The target is a nuclear transport factor 2 family protein from Micromonospora.

Target sequence: MTTENKNIVQRALAGLIETGDVDTVAAFLSDDFLHHRSDSTTSTKVEWLAAVQAALGPTAGMQVEILHLLADTDHVVVHSRRRLPEAGPEIVVVDVLRIADGLISEVWEIIEPVAQAAANRAWWEPDQQSKTETRVRW

Starting minibinder sequence: GLTEKEIEEAYKKAEKIFERILKKYGKANGKTVEKALKTPVGAKAFFDFLDQLFGLILTSVLAEAEAAKQ

In silico complex, binder last:
């Protein structure tokens, strides 16, 4: 089950990378596929495939390193580092993919530009200058 | 932070990187770009991607410029 789900995701990604043909990844998606971005926007299958098609040209030389590939009964997580050559940007990407009936039915994608990683440390540093008797909770 | 001149130089550098990427890879995949531009959904996706790509490049260049002042 988990091995099968990992294999489905790996074949979908490999097909896209090797062929540059969005039709290969489309075959792995359910008809009701949804793609979620971290800003809470969503894309349908048609919209997401159009976005992938649009990106394939400019990103043809992108280098992808899979750092972790994890799965449970019905989800796969791909943790990757991606870099465009020729001084292009480097990003860290987490994709959480839901598998239903042997097809990818949903993806939640988180992209963090490496250049912005230091700014995220401020989330863990408390305000030292005007602390009052309040509860600071997440 | 960065001076106005340093920010201007960062934008020029980001523009050069952006243009180099598009020239090298956009031309090599012209059929892929043509497919995207045939529909309103695809065209919007294409131009949205270009804006996003430039933003990522610029963020990286600005961060490098800040680090170089250390």
């Amino acid at each position: 089950m988990t091995t099968e789900n990992k294999n489905i995701v790996q074949r979908a990604l490999a097909g896209l990378i090797e062929t540059g043909d969005v039709d290969t990844v489309a075959a792995f998606l359910s008809d009701d596929f949804l793609h979620h971005r971290s800003d809470s926007t969503t894309s349908t299958k048609v919209e997401w495939l159009a976005a992938v098609q649009a990106a394939l040209g400019p990103t043809a030389g992108m280098q992808v390193e899979i750092l972790h590939l994890l799965a449970d009964t019905d989800h796969v997580v791909v943790h990757s580092r991606r870099r465009l050559p020729e001084a292009g940007p480097e990003i860290v990407v987490v994709d959480v993919l839901r598998i239903a009936d042997g097809l990818i039915s949903e993806v939640w994608e988180i992209i963090e530009p490496v250049a912005q990683a230091a700014a995220n440390r401020a989330w863990w540093e408390p305000d030292q200058q005007s602390k009052t008797e309040t509860r600071v909770r997440w | 932070g960065l001076t106005e001149k340093e920010i201007e130089e960062a934008y020029k550098k980001a523009e050069k990187i952006f243009e180099r990427i598009l020239k090298k890879y956009g031309k090599a995949n012209g059929k892929t770009v043509e497919k995207a531009l045939k529909t309103p959904v695809g065209a919007k996706a294409f131009f949205d991607f270009l804006d996003q790509l430039f933003g990522l490049i610029l963020t990286s260049v600005l961060a490098e410029a800040e680090a170089a002042k250390q």

Every structure and every shift in binding described here is a computed prediction, not a measurement.

## Position 46

Problem: Binder Phe46, in helix 2, rests against target Ala54. Does Phe46Met bring about stronger predicted binding than that of the starting design, our first parent?

Solution: No, predicted binding roughly matches the parent's, and the parent stays. Methionine also reaches target Ala54, suggesting that this small nonpolar contact needs no aromatic ring.

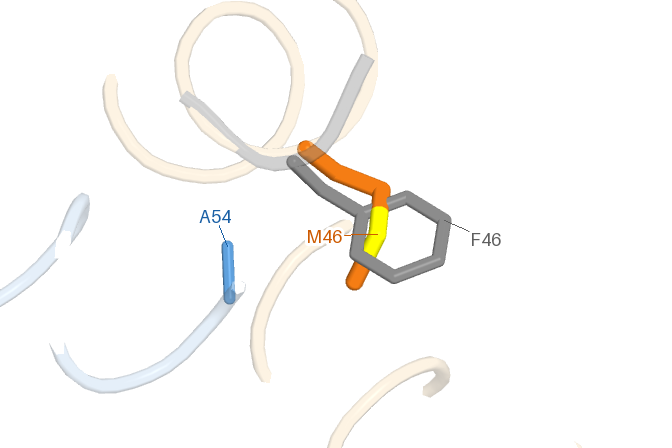
Phe46Met beside target Ala54, with the old side chain gray, the new one orange and target residues blue. Only one of the repeated predictions is pictured each time, with dashes for its possible hydrogen bonds; the text counts only contacts that most of the models share.

## Positions 17, 26, 35 and 50

Problem: Binder Ile17 touches target Ala87, Gly26 grazes target Gly57, Lys35 meets target Gln53, and Leu50 has no steady partner. Do Ile17Gln, Gly26Val, Lys35Glu and Leu50Phe together improve recognition of the target?

Solution: No, predicted recognition worsens, and the parent stays. The variant cannot be placed reliably on the target, and no single change can be blamed.

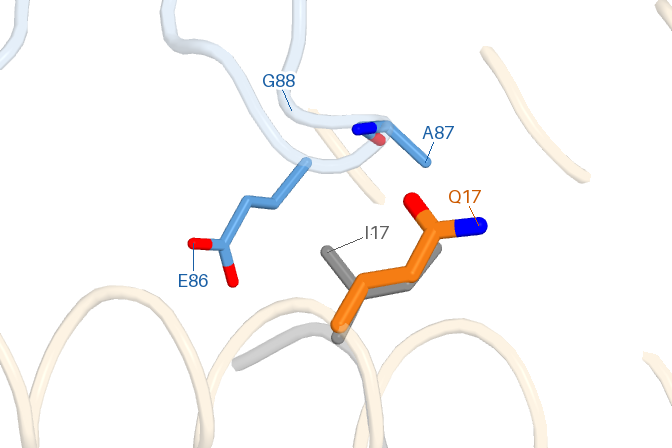
Ile17Gln near target Glu86, Ala87 and Gly88, with the variant laid onto the parent's pose.

## Position 60

Problem: Binder Ser60, in helix 2, only brushes target Ala115. What's the likely effect of Ser60Gln?

Solution: A gain in predicted binding, and this variant becomes the parent. Glutamine lies against target Ala115 and hydrogen-bonds to the target backbone at Ala87, Gly88 and Glu90. Its longer side chain probably reaches polar groups too distant for serine.

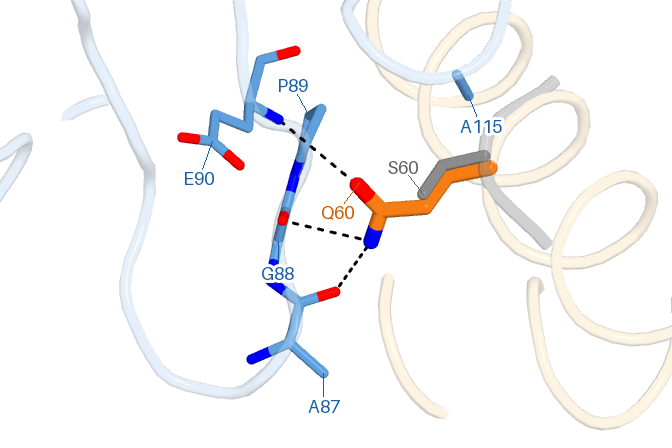
Ser60Gln with target Ala87, Gly88, Glu90 and Ala115.

## Positions 25, 46, 49 and 50

Problem: Binder Tyr25, Phe46, Phe49 and Leu50 all touch target Pro58, and between them also cover target Ala54, Ala55, Gly57 and Thr59. Suppose Tyr25Lys, Phe46Ser, Phe49Trp and Leu50Gly were present. Would this be a poorer binder?

Solution: Yes, a far poorer one is predicted, and the changes are dropped. No dependable bound arrangement emerges. Disrupted nonpolar packing around target Pro58 is a plausible cause, though the four effects cannot be separated.

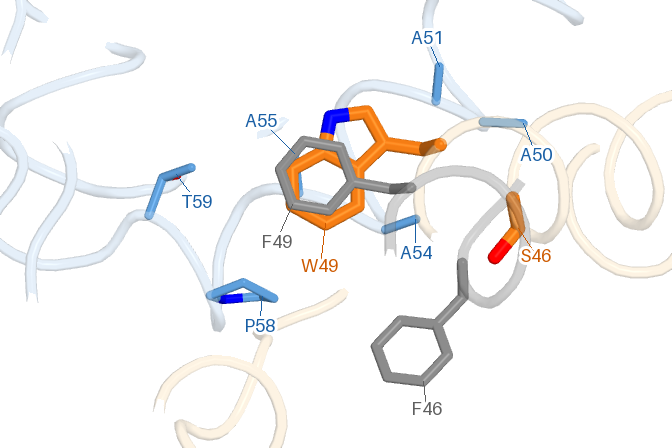
Phe49Trp and Phe46Ser with target Ala54, Ala55, Pro58 and Thr59.

## Position 29

Problem: Binder Asn29, in helix 1, sits against target Gly57. Does binding survive Asn29Phe intact?

Solution: Yes, it is predicted to stay about level, so the parent is kept. The ring finds target Pro58, but binder Tyr25 loses its contact with that proline, so the variant may simply trade one contact for another.

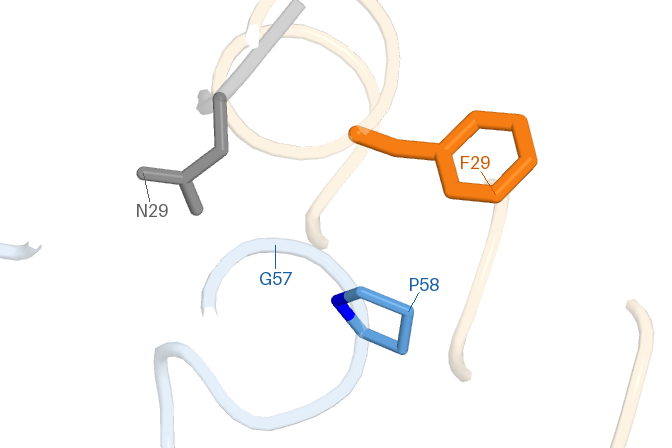
Asn29Phe near target Gly57 and Pro58, with the parent laid onto the new pose.

## Position 56

Problem: Binder Leu56, in helix 2, leans on target Pro89 and Pro113. Is Leu56Ala an upgrade?

Solution: No, it is a predicted downgrade, and leucine stays. The variant's placement is uncertain, but a lone methyl group is probably too short to span the two nonpolar proline rings.

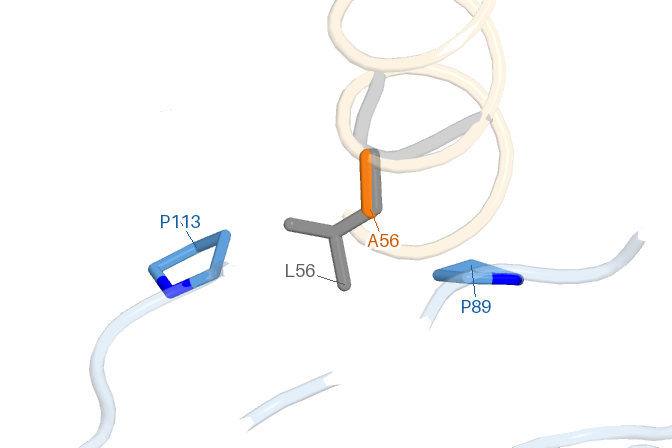
Leu56Ala with target Pro89 and Pro113.

## Position 29 again

Problem: The parent still has Asn29 against target Gly57. Does Asn29Tyr bring about stronger binding?

Solution: No, computed binding is about the same, and asparagine remains. Tyrosine only skims target Gly57 and Pro58. Neither aromatic ring helps on its own, which suggests that bulk here earns little.

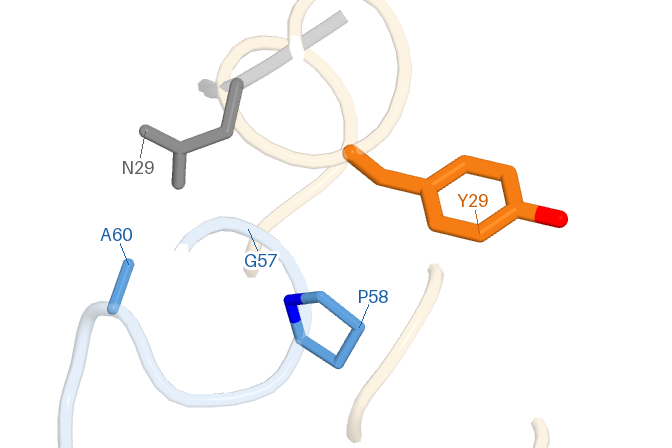
Asn29Tyr near target Gly57, Pro58 and Ala60.

## Position 25

Problem: Binder Tyr25, in helix 1, lies over target loop residues Gly57 and Pro58. Does Tyr25Arg confer improved recognition of the target?

Solution: Yes, predicted recognition improves greatly, making this the new parent. Arginine touches target Pro58, Ala60 and Leu84, hydrogen-bonds to the Ala60 backbone and forms a salt bridge with target Glu86. It seems to suit both target loops at once, with a long stem for packing and a positive tip for the polar partners.

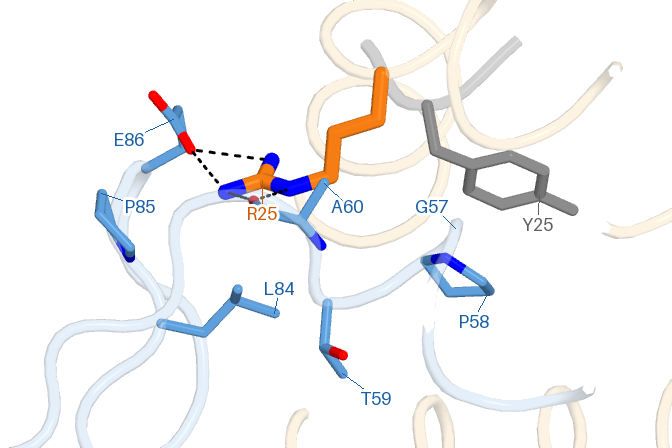
Tyr25Arg with target Pro58, Ala60, Leu84 and Glu86.

## Position 42

Problem: Binder Gly42, in helix 2, hardly reaches target Ala50. What's the likely effect of Gly42Phe?

Solution: A loss in predicted binding, so glycine stays. The ring adds contacts with target Ala50 and Gln53, while binder Leu22 loses target Pro58. Bulk here may shift the binder's seating, although the contacts alone do not settle the cause.

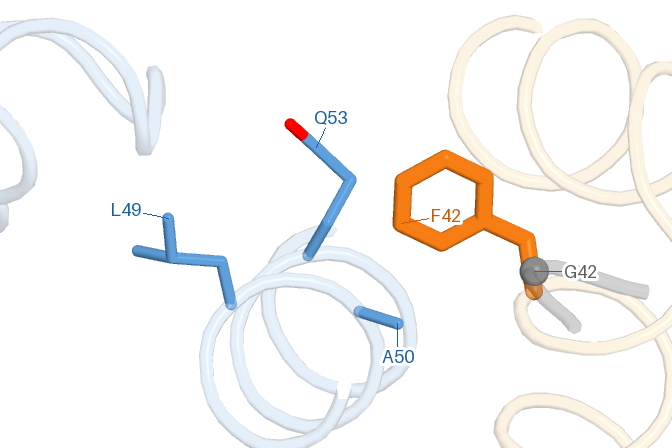
Gly42Phe with target Leu49, Ala50 and Gln53.

## Position 32

Problem: Binder Thr32, in helix 1, touches target Ala54 and hydrogen-bonds to the backbone of target Gly57. Suppose Thr32Val were present. Would the binder be poorer?

Solution: Yes, it is predicted to be poorer, and threonine stays. Valine meets target Leu56 and Gly57 without the hydrogen bond, and binder Ala28 loses its contact with that glycine. Since valine and threonine are similar in shape, the missing hydroxyl is the likely cause.

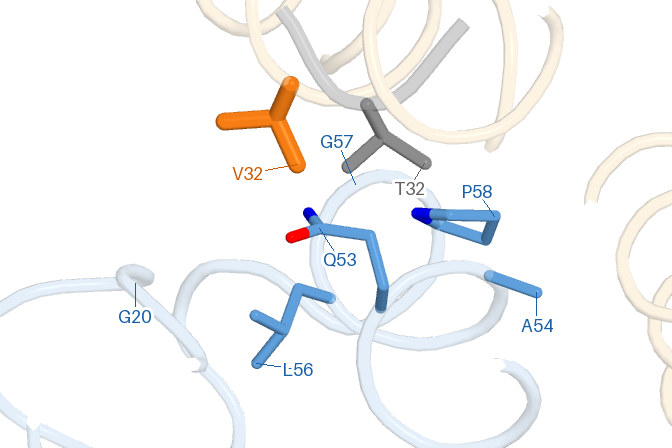
Thr32Val with target Ala54, Leu56 and Gly57.

## Position 36

Problem: Binder Ala36, in helix 1, has no steady target contact in this parent. Does binding survive Ala36Asn intact?

Solution: Yes, and it is predicted to improve, so the change is carried forward. Asparagine hydrogen-bonds to the backbone of target Ala50 and Ala54 and nestles against Gln53 and Ala54. The small alanines of this target helix probably leave its backbone accessible to a short amide.

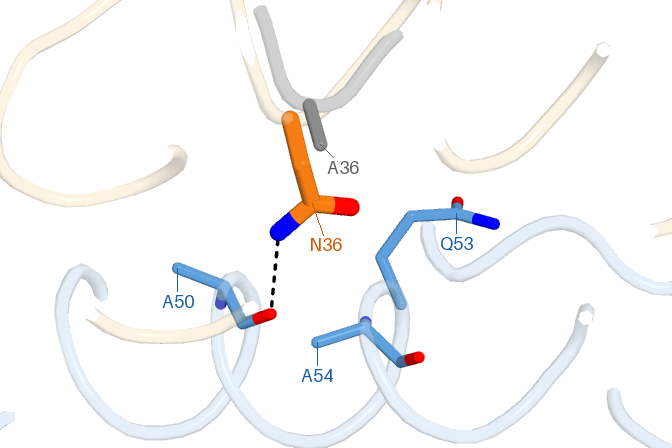
Ala36Asn with target Ala50, Gln53 and Ala54.

## Position 20

Problem: Binder Arg20, in helix 1, now makes only glancing contact with target Glu86. Is Arg20Lys an upgrade?

Solution: No, the prediction is more of a sidegrade, and arginine stays. Lysine keeps the positive charge and settles against target Glu86, perhaps adding little because binder Arg25 already pairs with that glutamate.

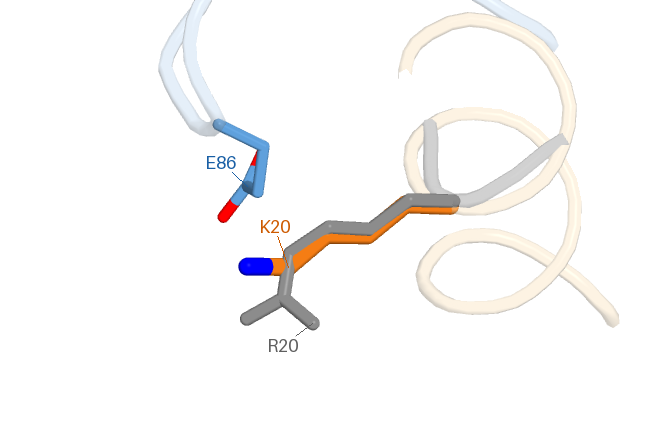
Arg20Lys beside target Glu86.

## Position 49

Problem: Binder Phe49, in helix 2, covers target Ala54, Ala55, Pro58 and Thr59. Does Phe49Leu bring about stronger binding than the parent's?

Solution: No, modelled binding is comparable, and phenylalanine is retained. Leucine gives up target Thr59 but keeps the other partners, so a sizeable aliphatic side chain appears sufficient for this largely nonpolar patch.

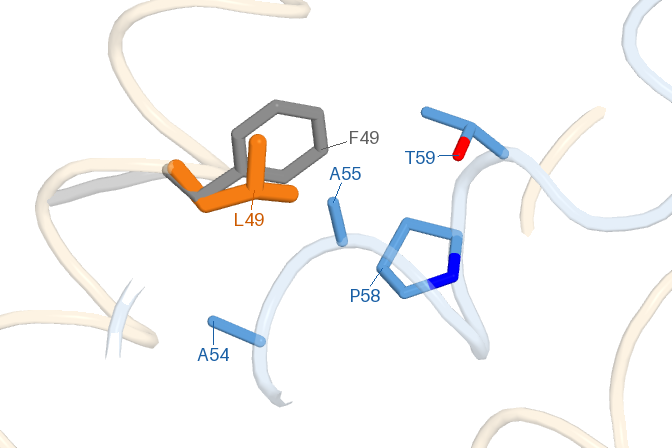
Phe49Leu with target Ala54, Ala55, Pro58 and Thr59.

## Position 25 again

Problem: Binder Arg25 now hydrogen-bonds to the target backbone at Pro58 and Ala60, also touches target Thr59 and Leu84, and pairs with target Glu86. Does Arg25Val confer improved recognition?

Solution: No, predicted recognition worsens sharply, and arginine stays. Valine reaches only target Gly57 and Pro58, as tyrosine did. Both lack arginine's salt bridge and hydrogen bonds, which supports the inference that packing alone falls short here.

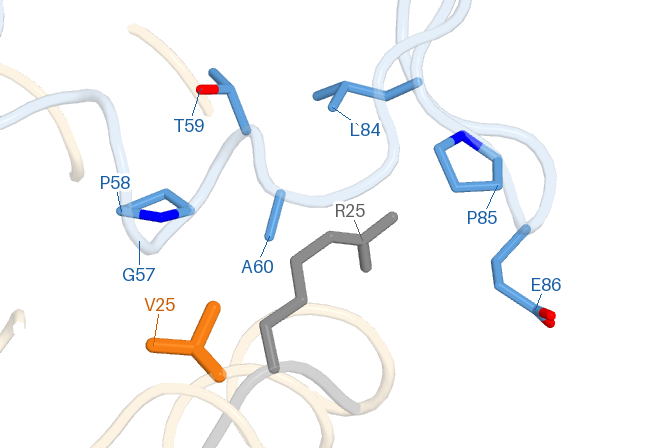
Arg25Val with target Gly57, Pro58, Ala60, Leu84 and Glu86.

## Positions 15, 29, 46 and 59

Problem: Binder Glu15 has no steady partner, Asn29 touches target Gly57, Phe46 now just grazes target Ala54, and binder Thr59 meets target Gln116. What's the likely effect of combining Glu15Tyr, Asn29Phe, Phe46Leu and Thr59Gln?

Solution: A gain in predicted binding, and all four enter the parent. Binder Gln59 reaches target Pro113 as well as Gln116, and Phe29 lies on target Pro58. Binder Tyr15 and Leu46 engage the target no more than their predecessors did. The added proline contacts may help, but no change can take the credit, and Asn29Phe alone was neutral in an earlier parent.

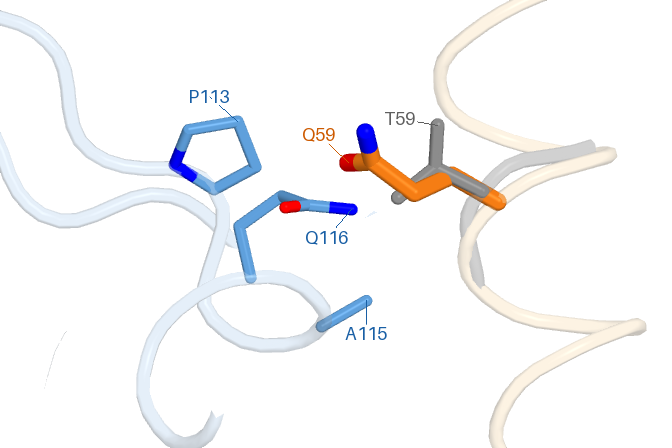
Thr59Gln with target Pro113, Ala115 and Gln116.

## Positions 24, 28, 32 and 45

Problem: Binder Lys24 forms a salt bridge with target Glu86, Ala28 touches target Gly57, Thr32 hydrogen-bonds to the target backbone at Gln53 and Gly57, and Ala45 meets target Ala50. Suppose Lys24Asn, Ala28Tyr, Thr32Leu and Ala45Val were present. Would this be a poorer binder?

Solution: Yes, a much poorer one by prediction, so the parent stands. Asn24 has a hydrogen bond in place of the salt bridge, and Leu32 keeps threonine's packing but loses its backbone bonds. Tyr28 touches target Gly57 and Ala60, and Val45 moves to target Ala51. The polar losses could explain the drop, in line with Thr32Val, but added bulk may also contribute.

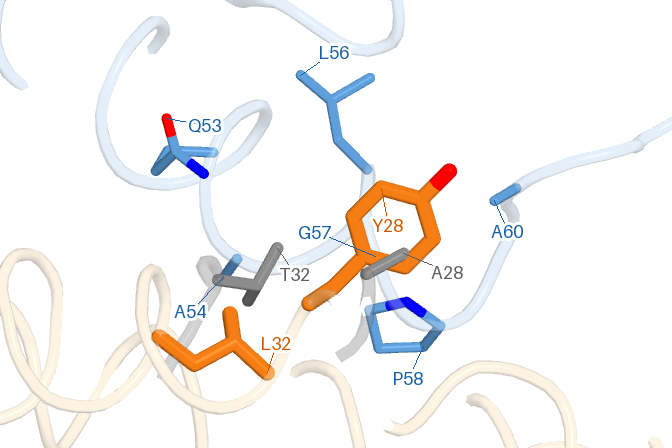
Thr32Leu and Ala28Tyr with target Gln53, Ala54, Gly57, Pro58 and Ala60.

## Position 35

Problem: Binder Lys35, in helix 1, lies alongside target Gln53. Does binding survive Lys35Ile intact?

Solution: Yes, predicted binding holds about steady, and the parent is kept. Isoleucine preserves the contact, which apparently needs no charge. Binder Asn36 loses its hydrogen bond to target Ala54 at no evident cost.

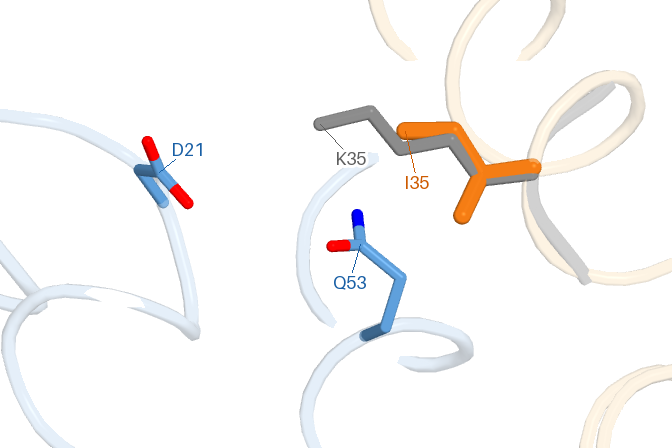
Lys35Ile with target Asp21 and Gln53.

## What the target wants

The best design overall carries Glu15Tyr, Tyr25Arg, Asn29Phe, Ala36Asn, Phe46Leu, Thr59Gln and Ser60Gln. It is predicted to bind far better than the start, with a confidently modelled interface.

Final sequence: GLTEKEIEEAYKKAYKIFERILKKRGKAFGKTVEKNLKTPVGAKALFDFLDQLFGLILQQVLAEAEAAKQ

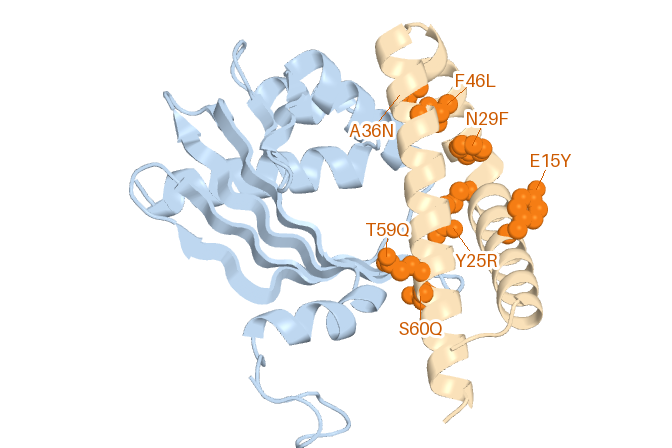
The whole final complex, with the target pale blue, the binder pale orange and side chains that differ from the start as orange spheres.

The predictions favor polar side chains that reach the target's exposed backbone. The clearest case is arginine at binder position 25, which bonds to the target's Pro58–Ala60 loop and, along with binder Lys24, pairs with target Glu86. They also favor threonine's hydroxyl at 32, a short amide at 36 facing the target's alanine-rich helix, and a longer amide at 60 reaching target Ala87 and Gly88.

Nonpolar packing supports these bonds. Leucine is favored over alanine at binder position 56, against target Pro89 and Pro113, while either phenylalanine or leucine serves at 49. Binder positions 20, 29, 35 and 46 tolerate the single changes tried.

The predictions argue against shrinking binder Leu56, putting a large ring at Gly42, or exchanging the polar groups at 25 and 32 for nonpolar ones. Remodelling several of the side chains around target Pro58 at once also fares poorly.